Shaping a minibinder against a Monosporascus Ecp2 domain protein

The starting design is a 67-residue minibinder that lays two helices against a surface made mostly of loops. Its target is an Ecp2 effector protein domain-containing protein from an unclassified Monosporascus. All structures and binding outcomes here are computed predictions, not measurements.

Target sequence: MKPSLVAAVSTFAVVAQAADFEGKGQLRALWNDPVHMGEDLGCITQEGFWTVDEDKCGTFTSEKSTTATYPLQIKGELGYCQPSPFDCTKSAQITPGFSTWVDVTVPGRGVLVSGNGGIYASNTGNNPPLPGEVSRIKFYSGTEKGRWIWLGWKAL

Starting design: QIEELERIIAKLNLLLARIRDAIRDIAEGRGKYSPIRIKLVFDQYEEALEVLAEKYEEYRAAVAAAQ

On the binder's first helix, I8, K11, L12 and L15 meet the target loop around P34 and V35, while R18, I19 and A22 lie along target V104 and T105. On the second, R37 and L40 rest on target W101, Q44 hydrogen bonds to target D103 and T105, and E47 and V51 cover target P34. Every trial makes its substitutions in the binder, starting from the best design so far, and is compared with that design.

Q: What does L to N at position 40 do?

A: It underperforms the starting design by a wide margin in silico and is dropped. L40 lies against target W101 and Y120, whereas the variant cannot be placed reliably. A polar amide probably suits these aromatic rings poorly.

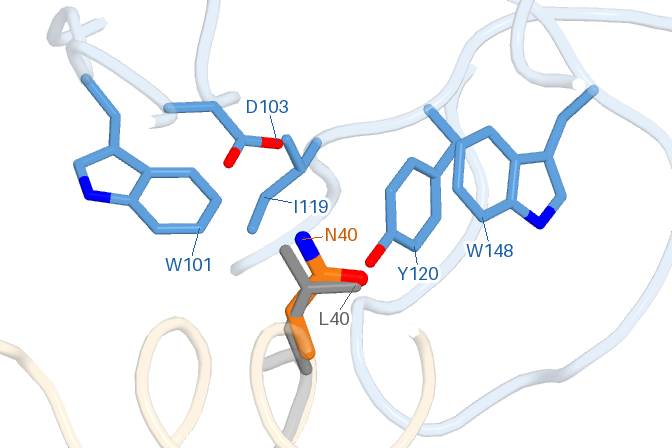
L to N at position 40, overlaid on the earlier pose, with the old side chain gray, the new one orange and target residues including W101 and Y120 blue. In every panel, a dashed line is a polar contact in that particular model; the discussion ignores those that don't recur across predictions.

Q: How does R to F at position 18 fare?

A: The variant underperforms in silico, so R18 stays. Arginine touches target V104 and P107 and hydrogen bonds to the V104 backbone. Phenylalanine's side chain cannot make that bond, a possible cause, though its placement is uncertain.

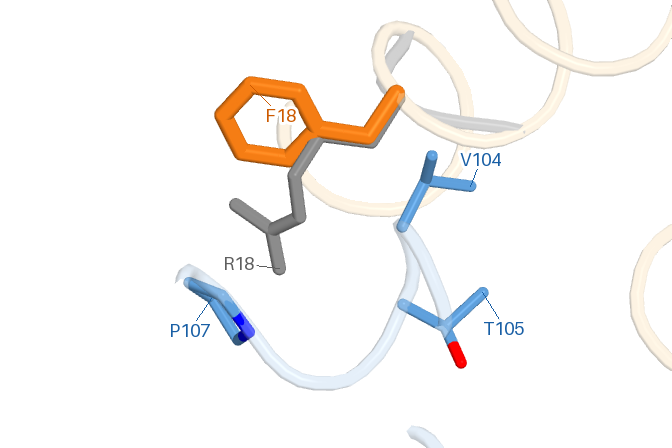
R to F at position 18, overlaid on the earlier pose beside target V104 and P107.

Q: What about R to Y at position 37?

A: In silico it underperforms heavily and is discarded. R37 rests on target W101, and no dependable pose emerges with tyrosine. A rigid ring may fit here less easily than a flexible chain.

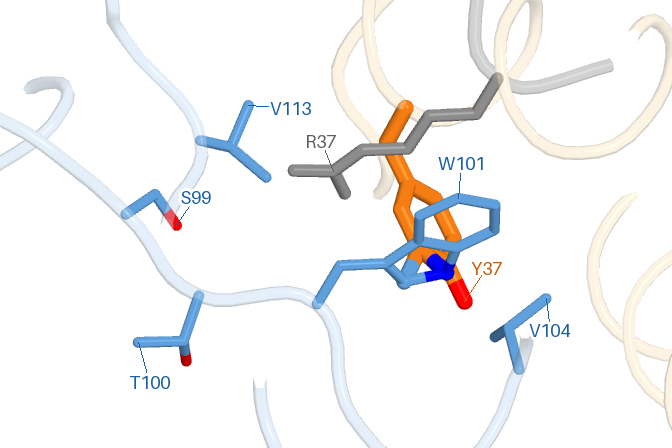
R to Y at position 37, near target W101 and V113.

Q: What follows from R to Q at position 37 with L to V at position 40?

A: The pair outperforms the starting design in silico and becomes the best design so far. Both new residues still touch target W101, and binder V41 joins them, while position 40 leaves target Y120. Shorter side chains may let the helix settle against the tryptophan, but neither substitution can be credited alone.

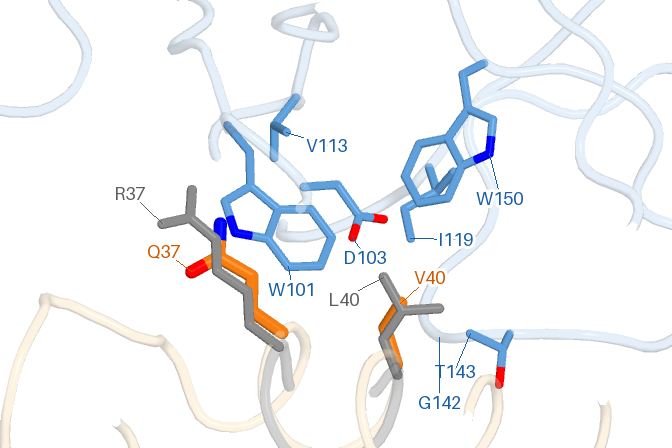
R to Q at position 37 and L to V at position 40, near target W101 and I119.

Q: How does V to R at position 40 compare?

A: It greatly underperforms in silico, and V40 remains. Valine's contact with target W101 gives way to an unresolved pose. As with asparagine, a polar group seems ill suited to this hydrophobic patch.

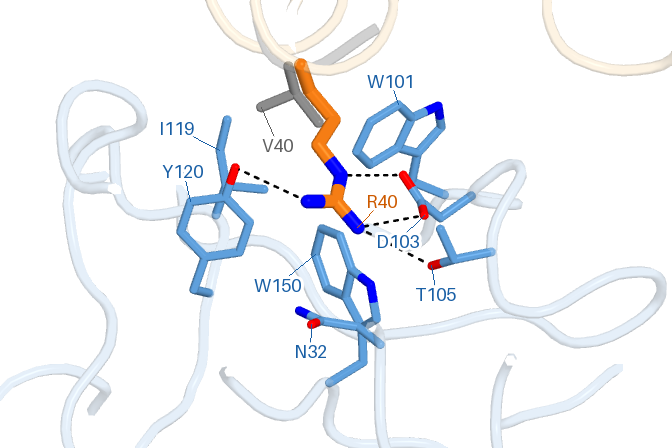
V to R at position 40, near target W101, I119 and W150.

Q: What comes of L to I at position 12 with A to I at position 22?

A: Together they underperform sharply in silico and are dropped. Binder L12 meets target P34 and binder A22 meets target V104, but the variant has no trustworthy placement. Altered branching or added bulk could be responsible.

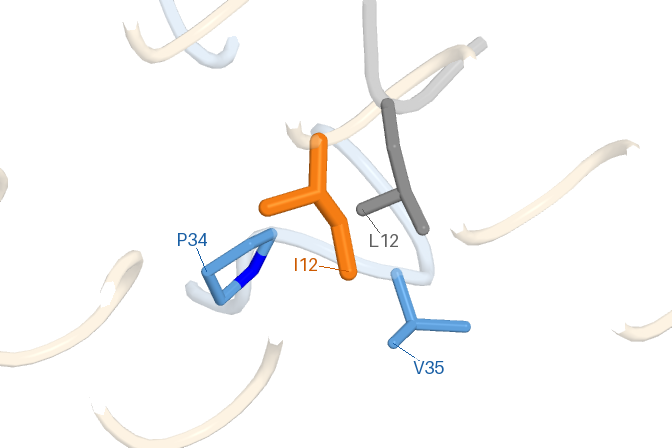
L to I at position 12, beside target P34 and V35.

Q: What does A to L at position 48 do?

A: This variant strongly underperforms in silico and is set aside. A48 only grazes target P34, and with leucine the pose is uncertain. Light contact need not mean there is room for a larger side chain.

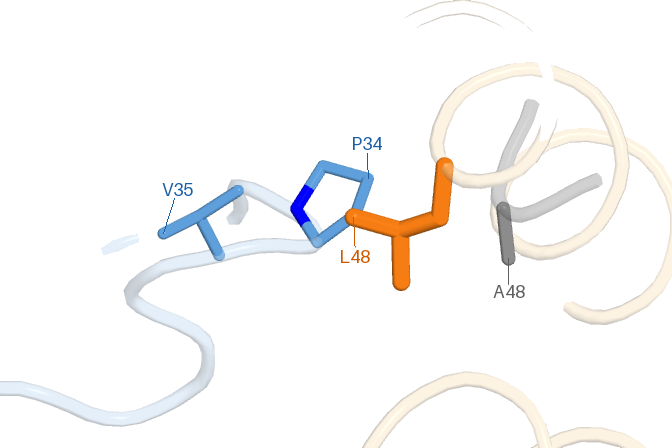
A to L at position 48, overlaid on the earlier pose beside target P34 and V35.

Q: What about K to E at position 11 with I to N at position 19?

A: The pair underperforms severely in silico, and neither is kept. K11 bonds to the target V35 backbone and forms a salt bridge with target E39, while I19 touches target T105. The new contacts are unknown, but charge repulsion or lost hydrophobic packing could contribute.

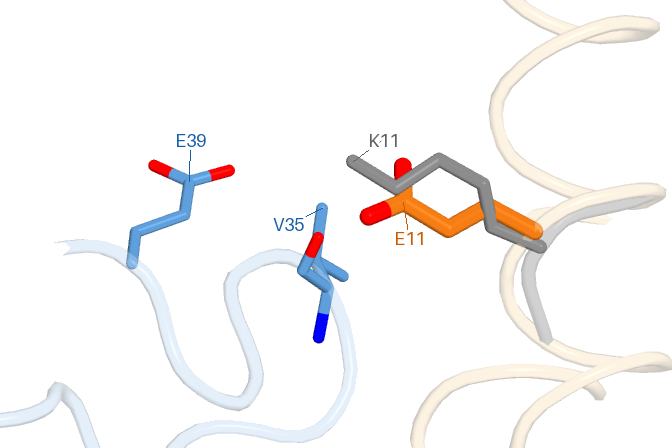
K to E at position 11, overlaid on the earlier pose beside target V35 and E39.

Q: How does Q to R at position 44 fare?

A: It underperforms by a large margin in silico and is discarded. Q44 hydrogen bonds to target D103 and T105, whereas arginine yields no reliable pose. Despite the nearby acid, the longer chain may not fit.

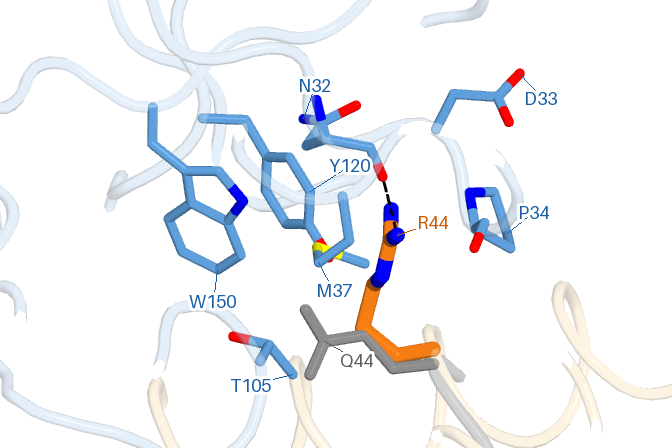
Q to R at position 44, near target N32, M37 and T105.

Q: And Q to F at position 44?

A: In silico this also underperforms heavily, so Q44 stays. The ring touches target P34, M37 and T105, but glutamine's hydrogen bonds disappear. Binder K11 also loses target V35 and E39, and binder I19 loses target T105. Both replacements suggest that a modestly sized polar side chain fits best.

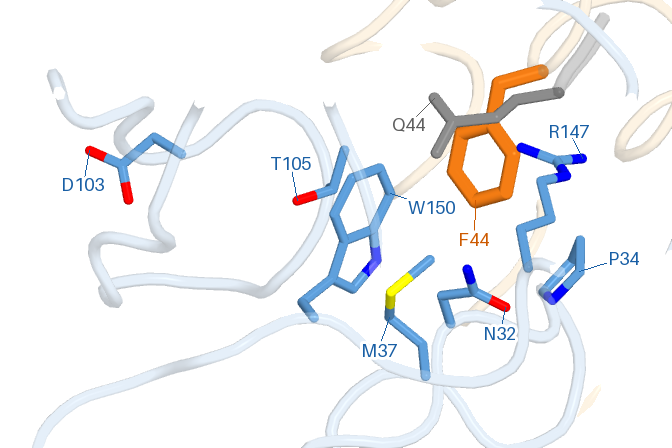
Q to F at position 44, near target P34, M37, D103 and T105.

Q: What follows from L to P at position 12 with V to A at position 51?

A: The combination greatly underperforms in silico and is dropped. Both original residues touch target P34, and the variant cannot be confidently positioned. Proline may disrupt the first helix, while alanine offers less packing surface.

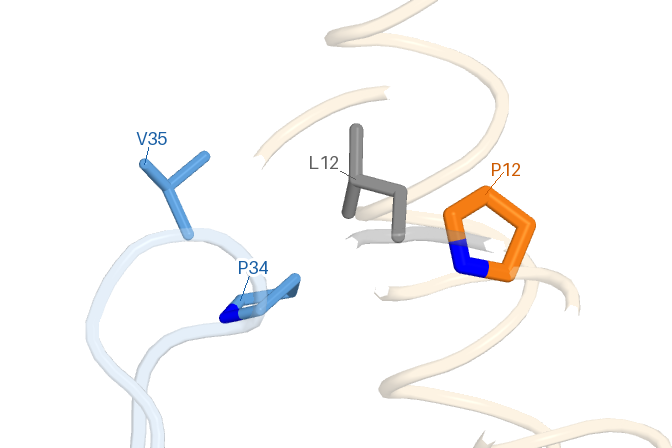
L to P at position 12, overlaid on the earlier pose beside target P34 and V35.

Q: What about L to A at position 12 with A to G at position 48?

A: Neither is kept, as the pair underperforms sharply in silico. Both trim side chains facing target P34, and the resulting pose is unclear. Reduced packing or glycine's tendency to loosen helices might explain it.

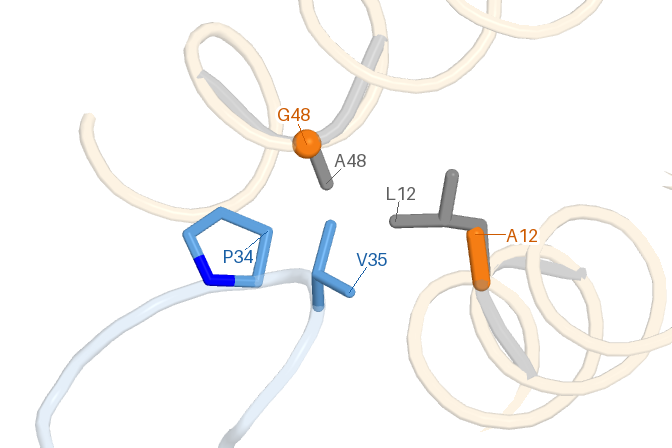
L to A at position 12 and A to G at position 48, overlaid on the earlier pose beside target P34 and V35.

Q: What does L to D at position 12 do?

A: It underperforms severely in silico, and L12 stays. No credible pose remains to compare with leucine's contact on target P34. This trial isolates position 12 and suggests that the proline ring prefers a hydrophobic neighbor to a charged one.

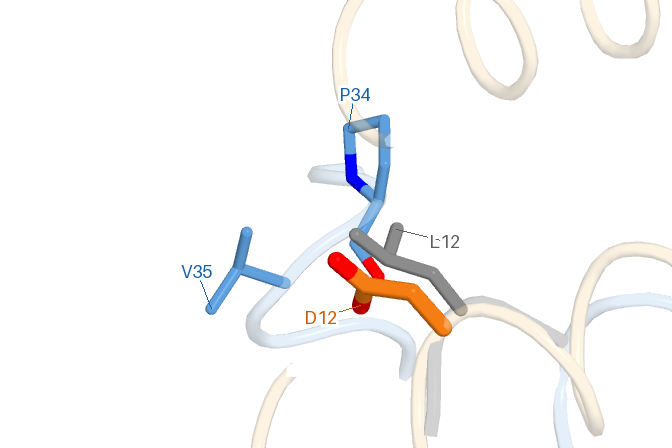
L to D at position 12, overlaid on the earlier pose beside target P34 and V35.

Q: How does E to W at position 47 compare?

A: It outperforms the best design so far in silico and is carried forward. E47 touches target P34 and forms a salt bridge with target R147, whereas W47 spreads across target N32, D33 and P34. The pose shifts, bringing binder S34 into a hydrogen bond with the target G117 backbone and binder I36 onto target Y140.

Meanwhile, binder K11 loses its salt bridge, R18 its bond to target V104, and I19 its contact with target T105. The broad ring and the new seating apparently outweigh these losses.

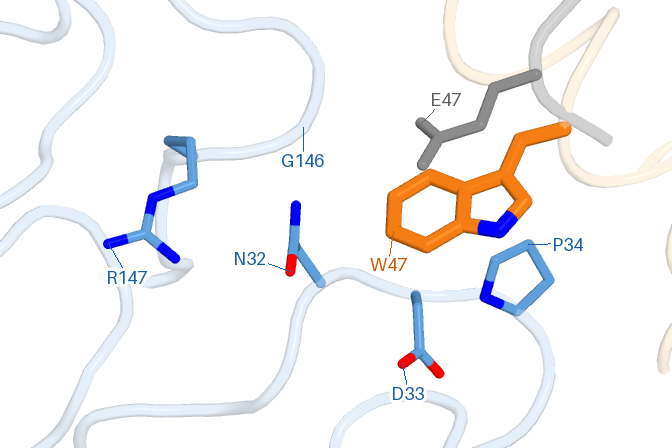
E to W at position 47, near target N32, D33, P34 and R147.

Q: What comes of A to S at position 48?

A: By a wide margin it outperforms in silico, becoming the best design so far. Alanine and serine both contact target P34 in this pose, and binder V40 gains target I119. Serine's small size may fit where leucine earlier did not, but the contacts do not explain so large a gain.

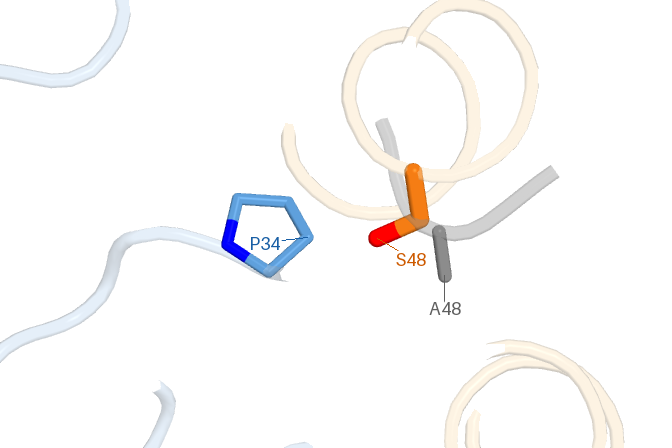
A to S at position 48, beside target P34.

Q: How does I to V at position 8 fare?

A: It performs about equally in silico, so I8 is retained. Either residue touches target V35, suggesting that isoleucine's extra carbon matters little.

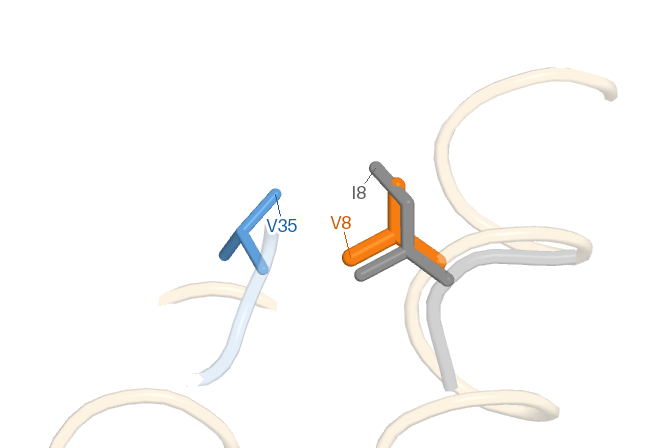
I to V at position 8, beside target V35.

Q: What follows from Y to F at position 33 with Q to E at position 37?

A: The pair underperforms in silico and is dropped. Position 33, in the binder's loop, keeps its contact with target W101. Position 37 keeps target W101 and G117 but loses I119. A charge may be unwelcome on this largely nonpolar patch, though the missing tyrosine hydroxyl could also matter.

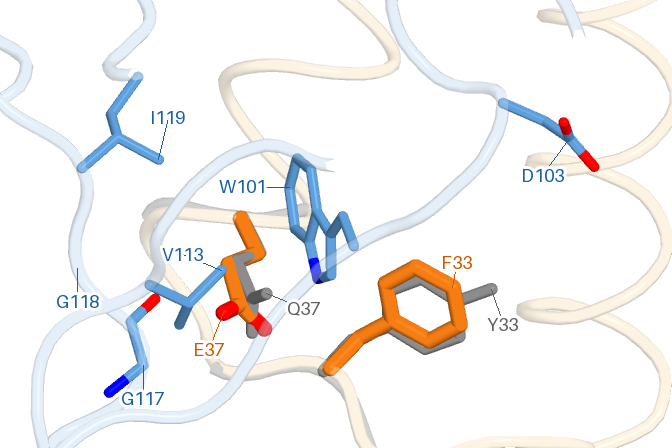
Y to F at position 33 and Q to E at position 37, near target W101, G117 and I119.

Q: What does Y to R at position 33 do?

A: The result is roughly a tie in silico, and Y33 stays. Packing against target W101 is exchanged for a salt bridge with target D103. Binder Q44 gains target V104 while binder V40 loses target W150, so the changes may cancel.

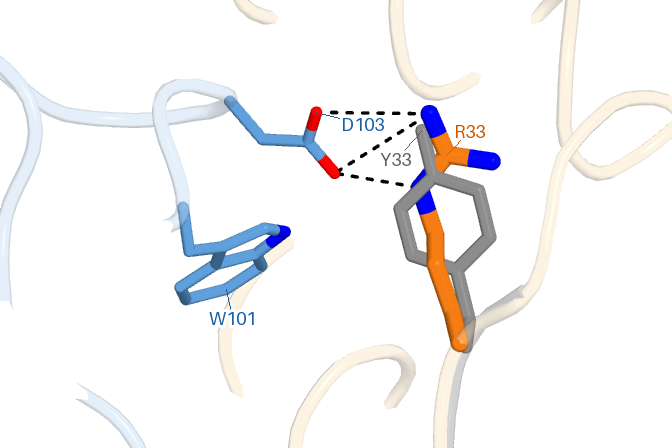
Y to R at position 33, beside target W101 and D103.

The best design overall carries R to Q at position 37, L to V at position 40, E to W at position 47 and A to S at position 48. It far outperforms the starting design in silico, and its interface is predicted with confidence.

Final design: QIEELERIIAKLNLLLARIRDAIRDIAEGRGKYSPIQIKVVFDQYEWSLEVLAEKYEEYRAAVAAAQ

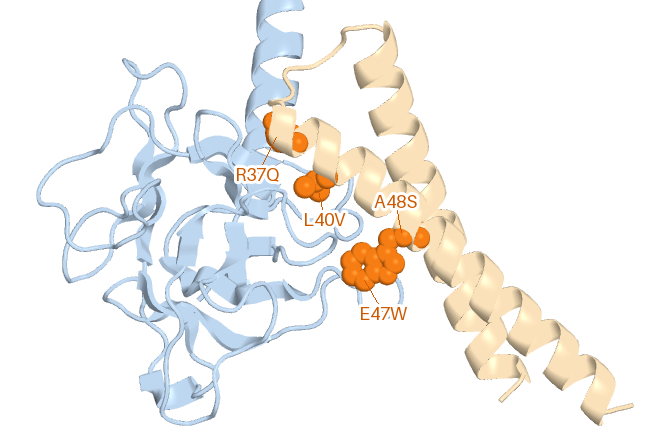
The final complex, with the target pale blue, the binder pale orange and side chains that differ from the start as orange spheres.

The predictions favor a binder that covers two target patches. Around target P34, they favor hydrophobic residues at binder positions 12, 15 and 51, a broad aromatic ring at 47 and a small serine at 48. Across target W101, I119, Y140, W148 and W150, they favor neutral Q37 paired with compact, hydrophobic V40, supported by binder I36 and V41.

Between the patches, glutamine is preferred at binder position 44, where it ends up bonding to the target N32 backbone. Binder R18, S34 and K39 also bond to target backbone, and binder E46 pairs with target K145. Binder position 8 tolerates valine, and 33 tolerates arginine.

The predictions disfavor polar or charged residues at 40, an acid at 12, bulky replacements at 44 or 48, and the aromatic rings tried at 18 and 37.